The binder covered an exposed strand near the N-terminus of its target, a YkgJ family cysteine cluster protein from a Candidatus Bathyarchaeota archaeon, along with a nearby basic helix and the loop leading into it. All structures and binding outcomes described here were computed, not measured.

Target sequence: MAVRRIIRLLRFKVEFNYPKSVRFRCVKCGLCCGDTKTKTRHIILLKSEADQISKTMLQPISQFAAKIEGREPYIYEMRKRENGKCVYLENNRCNIYKNRPLICRFYPFELSSYGGKYSFQFTEECSGINKGRILRETYFRKIYNLALAKYRRITESSRRI

Starting binder sequence: QDYMKSVNYQLEVEISFGDKTLYAQVLVALDENGLYDVLVDALDENGNYIEDFEDIAELLKTRKEAREFIEKKFDEVEELLKKQ

In silico complex, binder last:
Amino acid sequence: MAVRRIIRLLRFKVEFNYPKSVRFRCVKCGLCCGDTKTKTRHIILLKSEADQISKTMLQPISQFAAKIEGREPYIYEMRKRENGKCVYLENNRCNIYKNRPLICRFYPFELSSYGGKYSFQFTEECSGINKGRILRETYFRKIYNLALAKYRRITESSRRI
Amino acid sequence: QDYMKSVNYQLEVEISFGDKTLYAQVLVALDENGLYDVLVDALDENGNYIEDFEDIAELLKTRKEAREFIEKKFDEVEELLKKQ
């Protein structure tokens, strides 16, 4: 039975700016996974992200996250241990690494929007900045596409969040 | 810090076997030095990315190399489709 291919040109509707020459490699320092001396970390979750973690870890959402308001489409926030670190961080390793929320997958980057233009920003607090290879456009497109897939229903119809 | 504007578009290829369908998404980026970066991903019939399929080839010197990488990845989508 023959395989058929149908080619469609799908144009990206959203362009973004990204840092030309930033180096980054995760060095497993754990800074992204909780509070630091100077900052409170808020790991906010989409409903779909909380559902996926719940399914994978076989834990109800209330066990690992609290419901929040005012940050839609994010409606949950990851719980922290008494030491201010994410409940899923153990020995500087994330127990849900393959199912990390977008905010964790983006770290140390975040995507900002001004006047309908998107730009990747990053924090130099991450010990992995200035390590590893220069990140190329494919890196930023990869994490942007992941976010787009999670937002596609809400983002396509949303007026403002 | 210098910033670059993303300027690329994406191809989507529908690949069918019987009544089963998967999609491949291809980004081709050409950098300021004339080198190609290619990202290929796969999606199921509902538009969800297939876990662990994504592949990237960077700093390819020619369009032919980029095309060969893409065709290799399309063959992998076809293999997934046949195994469903």
């Amino acid at each position: 039975m023959a395989v058929r291919r149908i080619i469609r040109l799908l144009r990206f509707k959203v362009e973004f700016n990204y840092p030309k020459s930033v180096r980054f490699r995760c060095v497993k320092c754990g800074l992204c996974c909780g509070d630091t001396k100077t900052k409170t970390r808020h790991i906010i979750l989409l409903k779909s992200e909380a559902d996926q973690i719940s399914k994978t870890m076989l834990q109800p959402i209330s066990q690992f996250a609290a419901k929040i308001e005012g940050r839609e489409p994010y409606i949950y926030e990851m719980r922290k241990r008494e030491n201010g670190k994410c409940v899923y961080l153990e020995n500087n390793r994330c127990n849900i690494y393959k199912n990390r929320p977008l905010i964790c997958r983006f770290y140390p980057f975040e995507l900002s929007s001004y006047g309908g233009k998107y730009s990747f920003q990053f924090t130099e607090e991450c010990s992995g900045i200035n390590k590893g290879r220069i990140l190329r456009e494919t890196y930023f497109r990869k994490i942007y596409n992941l976010a787009l897939a999670k937002y596609r229903r809400i983002t396509e119809s949303s007026r403002r969040i | 810090q210098d910033y670059m504007k993303s300027v690329n578009y994406q191809l989507e290829v529908e690949i069918s076997f019987g009544d089963k369908t998967l999609y491949a998404q291809v980004l081709v980026a050409l950098d300021e030095n004339g080198l190609y970066d290619v990202l290929v991903d796969a999606l199921d019939e509902n538009g969800n990315y297939i876990e662990d399929f994504e592949d990237i080839a960077e700093l390819l010197k020619t369009r032919k190399e980029a095309r060969e990488f893409i065709e290799k990845k399309f063959d992998e989508v076809e293999e997934l489709l046949k195994k469903q």

The first strand of this 84-residue minibinder paired with the target's strand through backbone hydrogen bonds to R4, I6, R8 and L10. Its other strands lay against target residues R136 to K142, its helix faced target R5, and its N-terminal loop ran alongside target E15 to K20. This design served as the reference until a better variant replaced it.

The variant L27W/L39W/L59Q was predicted to be damaging. These three leucines of the binder's sheet had packed against the target: L27 on F12 and R141, L39 on T138 and K142, and L59 on R136. The variant could not be placed with confidence, so its contacts were unknown. Two tryptophans may have been too bulky, although the polar glutamine could also have contributed.

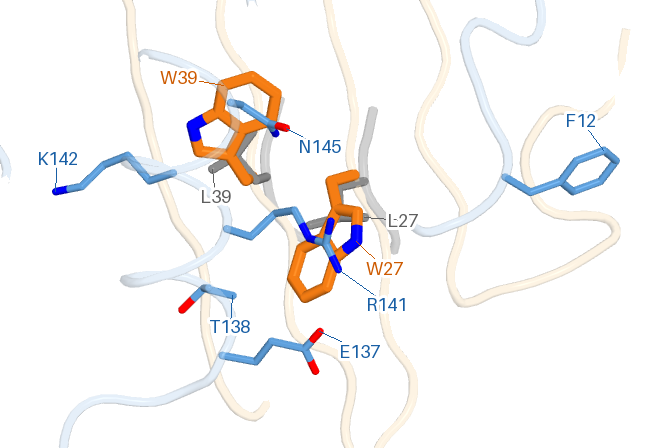
L27W and L39W near target F12, T138, R141 and K142, with old side chains in gray, new ones in orange and target residues in blue. The close-ups each come from a single predicted structure, whose polar contacts are dashed; the discussion ignores those that don't recur across predictions.

M4K/E71Y was predicted to be tolerated, though it did not displace the reference. In the binder's N-terminal loop, lysine kept the methionine's backbone bond and packing with target Y18 but lost touch with K20. On the helix, tyrosine gave up the salt bridge to target R5. Binder D75 and E78 also paired with that arginine, perhaps making E71 dispensable.

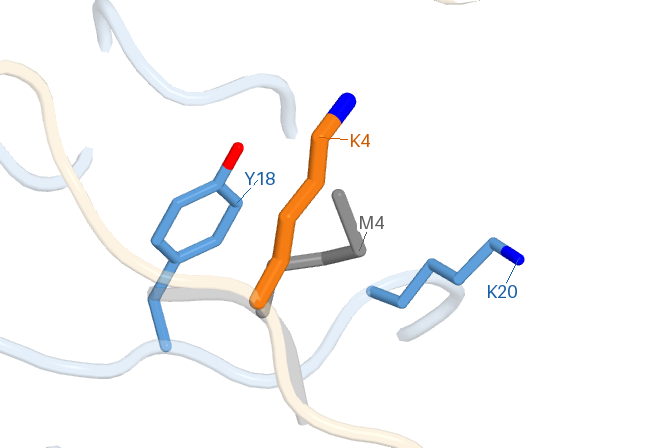
M4K beside target Y18 and K20.

With E12H/E71L, the modelled interface was about as good as before, and the reference stayed. Histidine in the binder's first strand preserved the backbone bond to target R8 and added packing on L10. Leucine only grazed target R5, again suggesting that the E71 salt bridge could be spared.

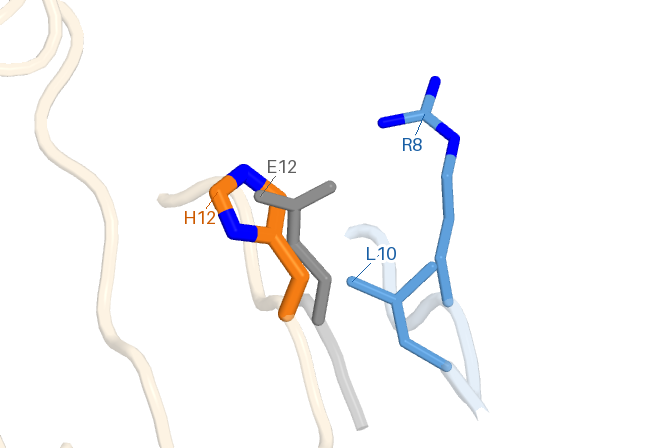
E12H beside target R8 and L10.

The modelled interface deteriorated sharply with L11I/A29S/D37V, and no reliable pose emerged. In the binder's sheet, L11 had packed on target L9, A29 had just brushed E137, and D37 had formed a salt bridge with R136. Valine cannot make such a charge pair, which offered one explanation, but the three mutations could not be separated.

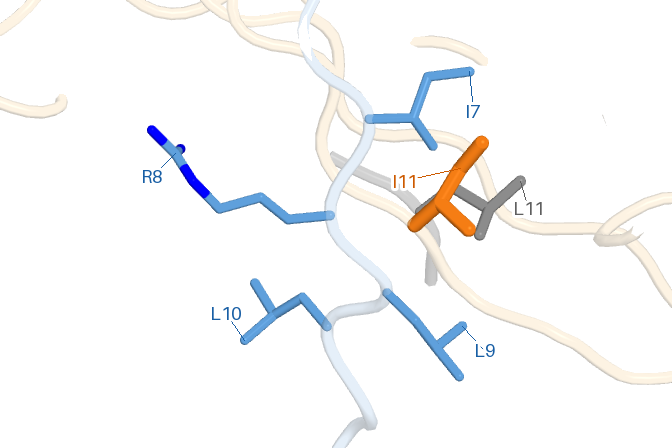
L11I laid onto the reference pose, near target I7, R8, L9 and L10.

F17W/D37R was predicted to be severely damaging, and its position on the target was likewise uncertain. Binder F17, at the end of the first strand, had rested on target M1. Tryptophan demanded more room there, while arginine at binder position 37 put a positive charge where aspartate had paired with target R136. Repulsion was a plausible cause, though unproven.

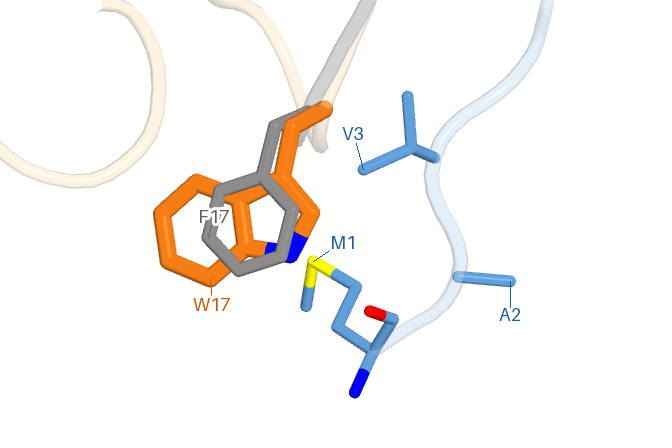
F17W laid onto the reference pose, near target M1, A2 and V3.

The single mutation S6K was predicted to be highly advantageous and became the reference. Serine in the binder's N-terminal loop had hydrogen-bonded to target F16 and R141 and packed on E137, yet lysine made no persistent contact. The binder's first two residues also let go of target P19 and K20, while binder L27 gained packing on K142. The contacts did not readily explain so large a gain; possibly, releasing the loop let the sheet settle better.

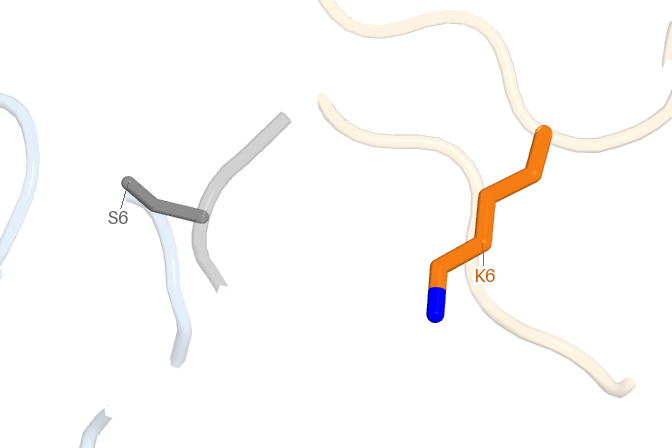
S6K, with the earlier binder laid onto the variant's pose and no target residue near enough to be drawn.

A29Y, also made alone, caused the modelled interface to deteriorate greatly. Both alanine and tyrosine on the binder's second strand packed against target E137, but binder L39 lost its contact with T138. The large ring probably propped the sheet away from the target's helix, in a space better suited to a methyl group.

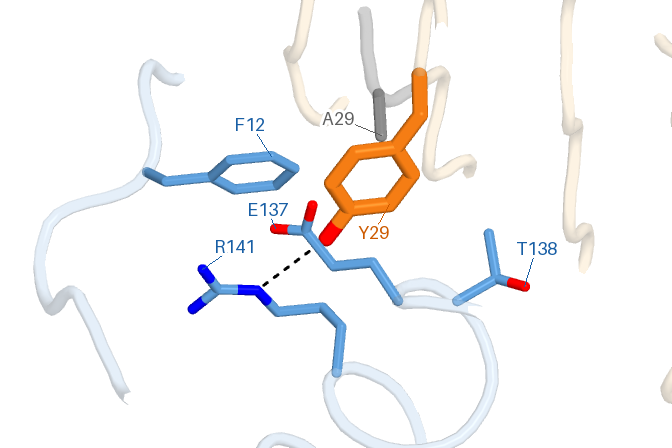
A29Y among target F12, E137, T138 and R141.

The modelled interface improved with L27I/Y49F, and both mutations were carried forward. Isoleucine kept the leucine's contacts with target F12, R141 and K142 and also reached T138. Its branching close to the backbone suits a strand and may have tightened the fit. In a binder loop, phenylalanine kept the tyrosine's packing on target K142 but lost L146. Either mutation could have supplied the benefit.

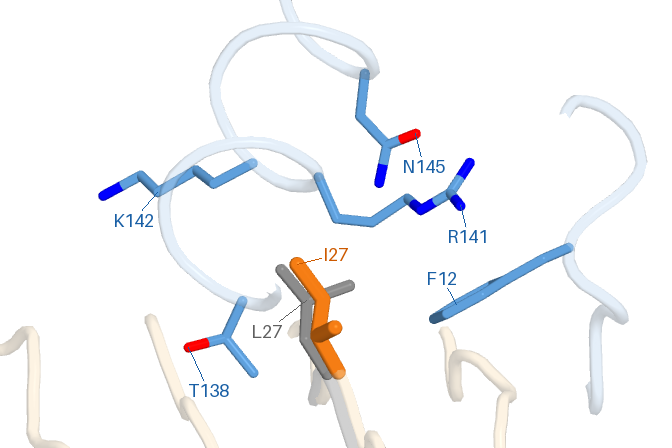
L27I among target F12, T138, R141 and K142.

D2R/F17Y/I27L was predicted to be damaging. Neither residue at binder position 2 held a lasting contact, tyrosine packed on target M1 and V3 as phenylalanine had, and the restored leucine touched the same residues as isoleucine. Elsewhere, binder L59 slipped off target R136. The result fitted a preference for isoleucine at position 27, but the nearly unchanged contacts gave no clear cause.

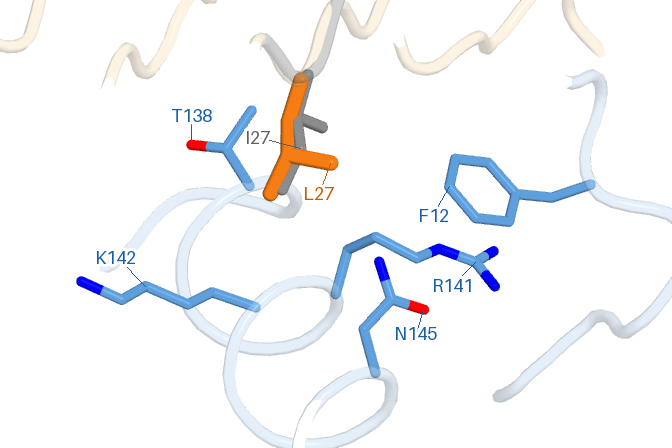
I27L among target F12, T138, R141 and K142.

Y9F/F49M/F53Y was predicted to be advantageous and became the next reference. On the binder's first strand, phenylalanine still packed on target L9, now without a hydroxyl. In the binder's loop, methionine only skimmed target K98, R105 and K142, and position 53 remained without a stable contact. Elsewhere, binder A29 gained packing on target F12, and binder D37 exchanged its R136 salt bridge for hydrogen bonds to the backbone of target E137 and T138. Salt bridges from binder D31 and E54 also disappeared. The gain may have reflected a reseating of the sheet, but no single mutation could be credited.

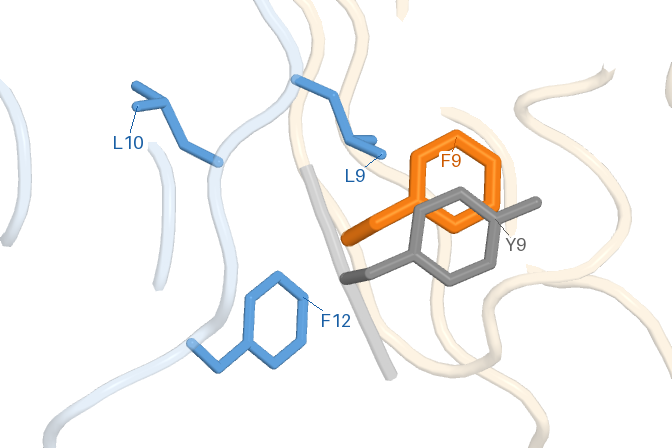
Y9F beside target L9, L10 and F12.

With K6E/E14D, the modelled interface deteriorated. In the binder's loop, glutamate replaced a like-charge encounter with target R11 by a salt bridge, and packed on L9. In the first strand, aspartate kept the backbone bond to target I6 and paired with R8, but no longer packed on I6. Meanwhile, binder D41 lost its salt bridge to target K142, and binder D55 and A57 left R133. The new charge pairs apparently did not repay these losses.

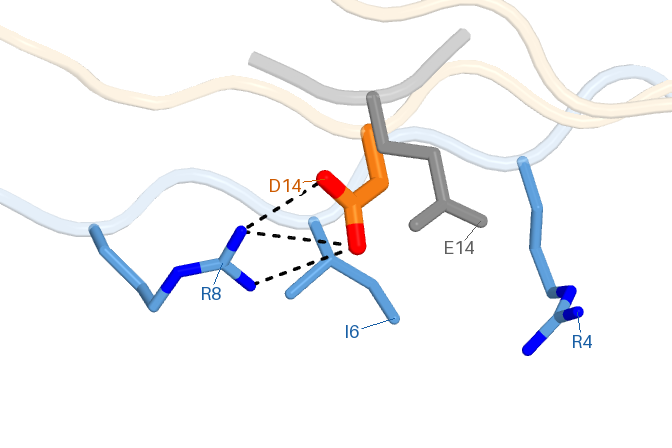
E14D beside target R4, I6 and R8.

E54F alone was predicted to be damaging. The glutamate, in a binder loop, had no consistent partner in this reference, and phenylalanine made only glancing contact with target K142. Direct contacts explained little, but the mutation removed a negative charge near a basic surface and probably left a hydrophobic ring exposed.

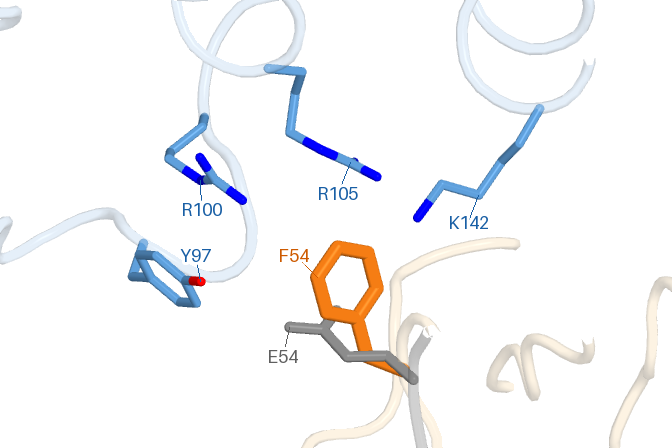
E54F near target Y97, R100, R105 and K142.

L11A/E71R also made the modelled interface deteriorate. Binder L11 had packed on target I7 and L9, which alanine could scarcely reach, and neighbouring binder residues F9 and E12 lost their packing on target L9 and L10. Arginine on the binder's helix abandoned the salt bridge to target R5. Since uncharged replacements for E71 had been tolerated, the shortened side chain at position 11 was a likely cause, although charge reversal may have added to it.

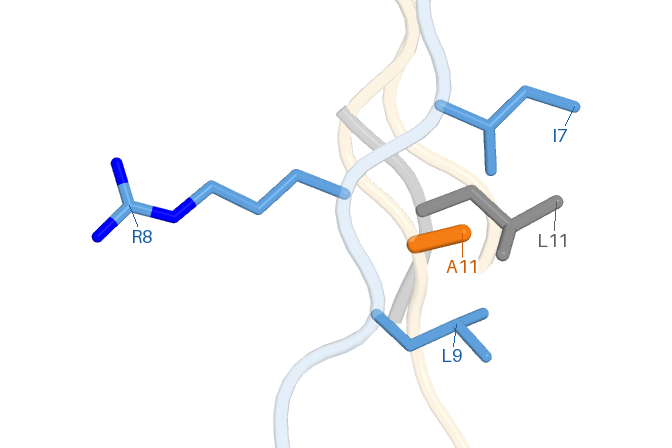
L11A beside target I7, R8 and L9.

For Q10K/F17L/D37Y, the predicted damage was severe, leaving no trustworthy pose. Binder Q10 had paired with target L10 and hydrogen-bonded to N145, and binder F17 had covered target M1 and V3. Binder D37 had accepted hydrogen bonds from target E137 and T138 at the start of the helix, where free backbone NH groups welcome a small acidic side chain. Tyrosine would be a poor substitute, though all three mutations may have mattered.

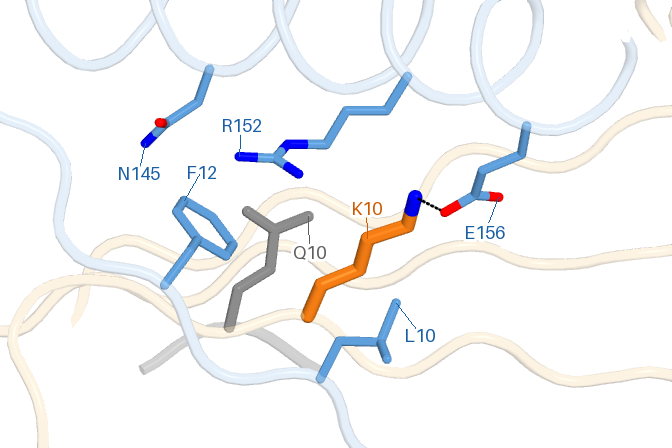
Q10K near target L10, F12 and N145.

F74Q was predicted to be damaging. Phenylalanine on the binder's helix had packed against target R5, whereas glutamine hydrogen-bonded to it. Binder E71 lost its salt bridge to the same arginine, and binder D41 lost its bridge to target K142. The ring probably offered R5 a broad supporting surface that a hydrogen bond could not replace.

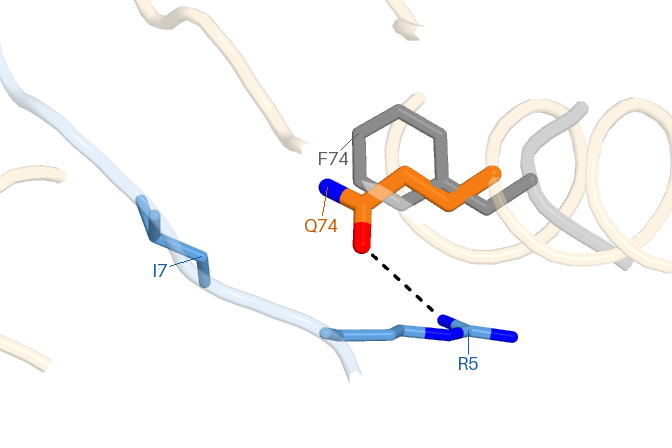
F74Q beside target R5 and I7.

The best design overall was therefore the reference reached with Y9F/F49M/F53Y. It differed from the start by S6K/Y9F/L27I/Y49M/F53Y, and its predicted binding was far better, with a confidently modelled interface.

Final binder sequence: QDYMKKVNFQLEVEISFGDKTLYAQVIVALDENGLYDVLVDALDENGNMIEDYEDIAELLKTRKEAREFIEKKFDEVEELLKKQ

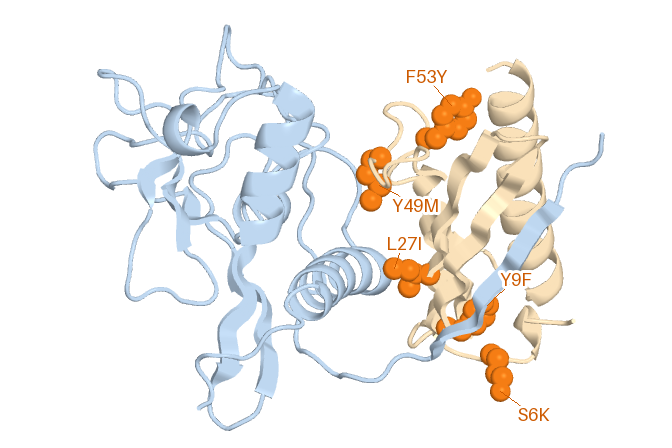
The whole final complex, with the target in pale blue, the binder in pale orange and side chains that differ from the start as orange spheres.

Taken together, the predictions favored a binder strand paired with target R4 to L10, with hydrophobic side chains at binder positions 9, 11, 13 and 17 covering target L9, I7, V3 and M1. Against target F12 and the helix, they favored a small residue at binder position 29 and aliphatic ones at 27 and 39, probably with isoleucine at 27. Aspartate at binder position 37 appeared important: every variant lacking it fared far worse in the models, although each carried other mutations. Target R5 was best met by an aromatic ring at binder position 74, with acidic neighbours, of which E71 was expendable. Acids at binder positions 41 and 55 complemented target K142 and R133, and glutamate was preferred to phenylalanine at 54.

At binder position 6, the predictions favored lysine over serine despite the contacts given up. They argued against bulky rings in the sheet facing the target's helix, against trimming hydrophobic cover from the target's strand, and against assuming that a new salt bridge or hydrogen bond would repay lost packing.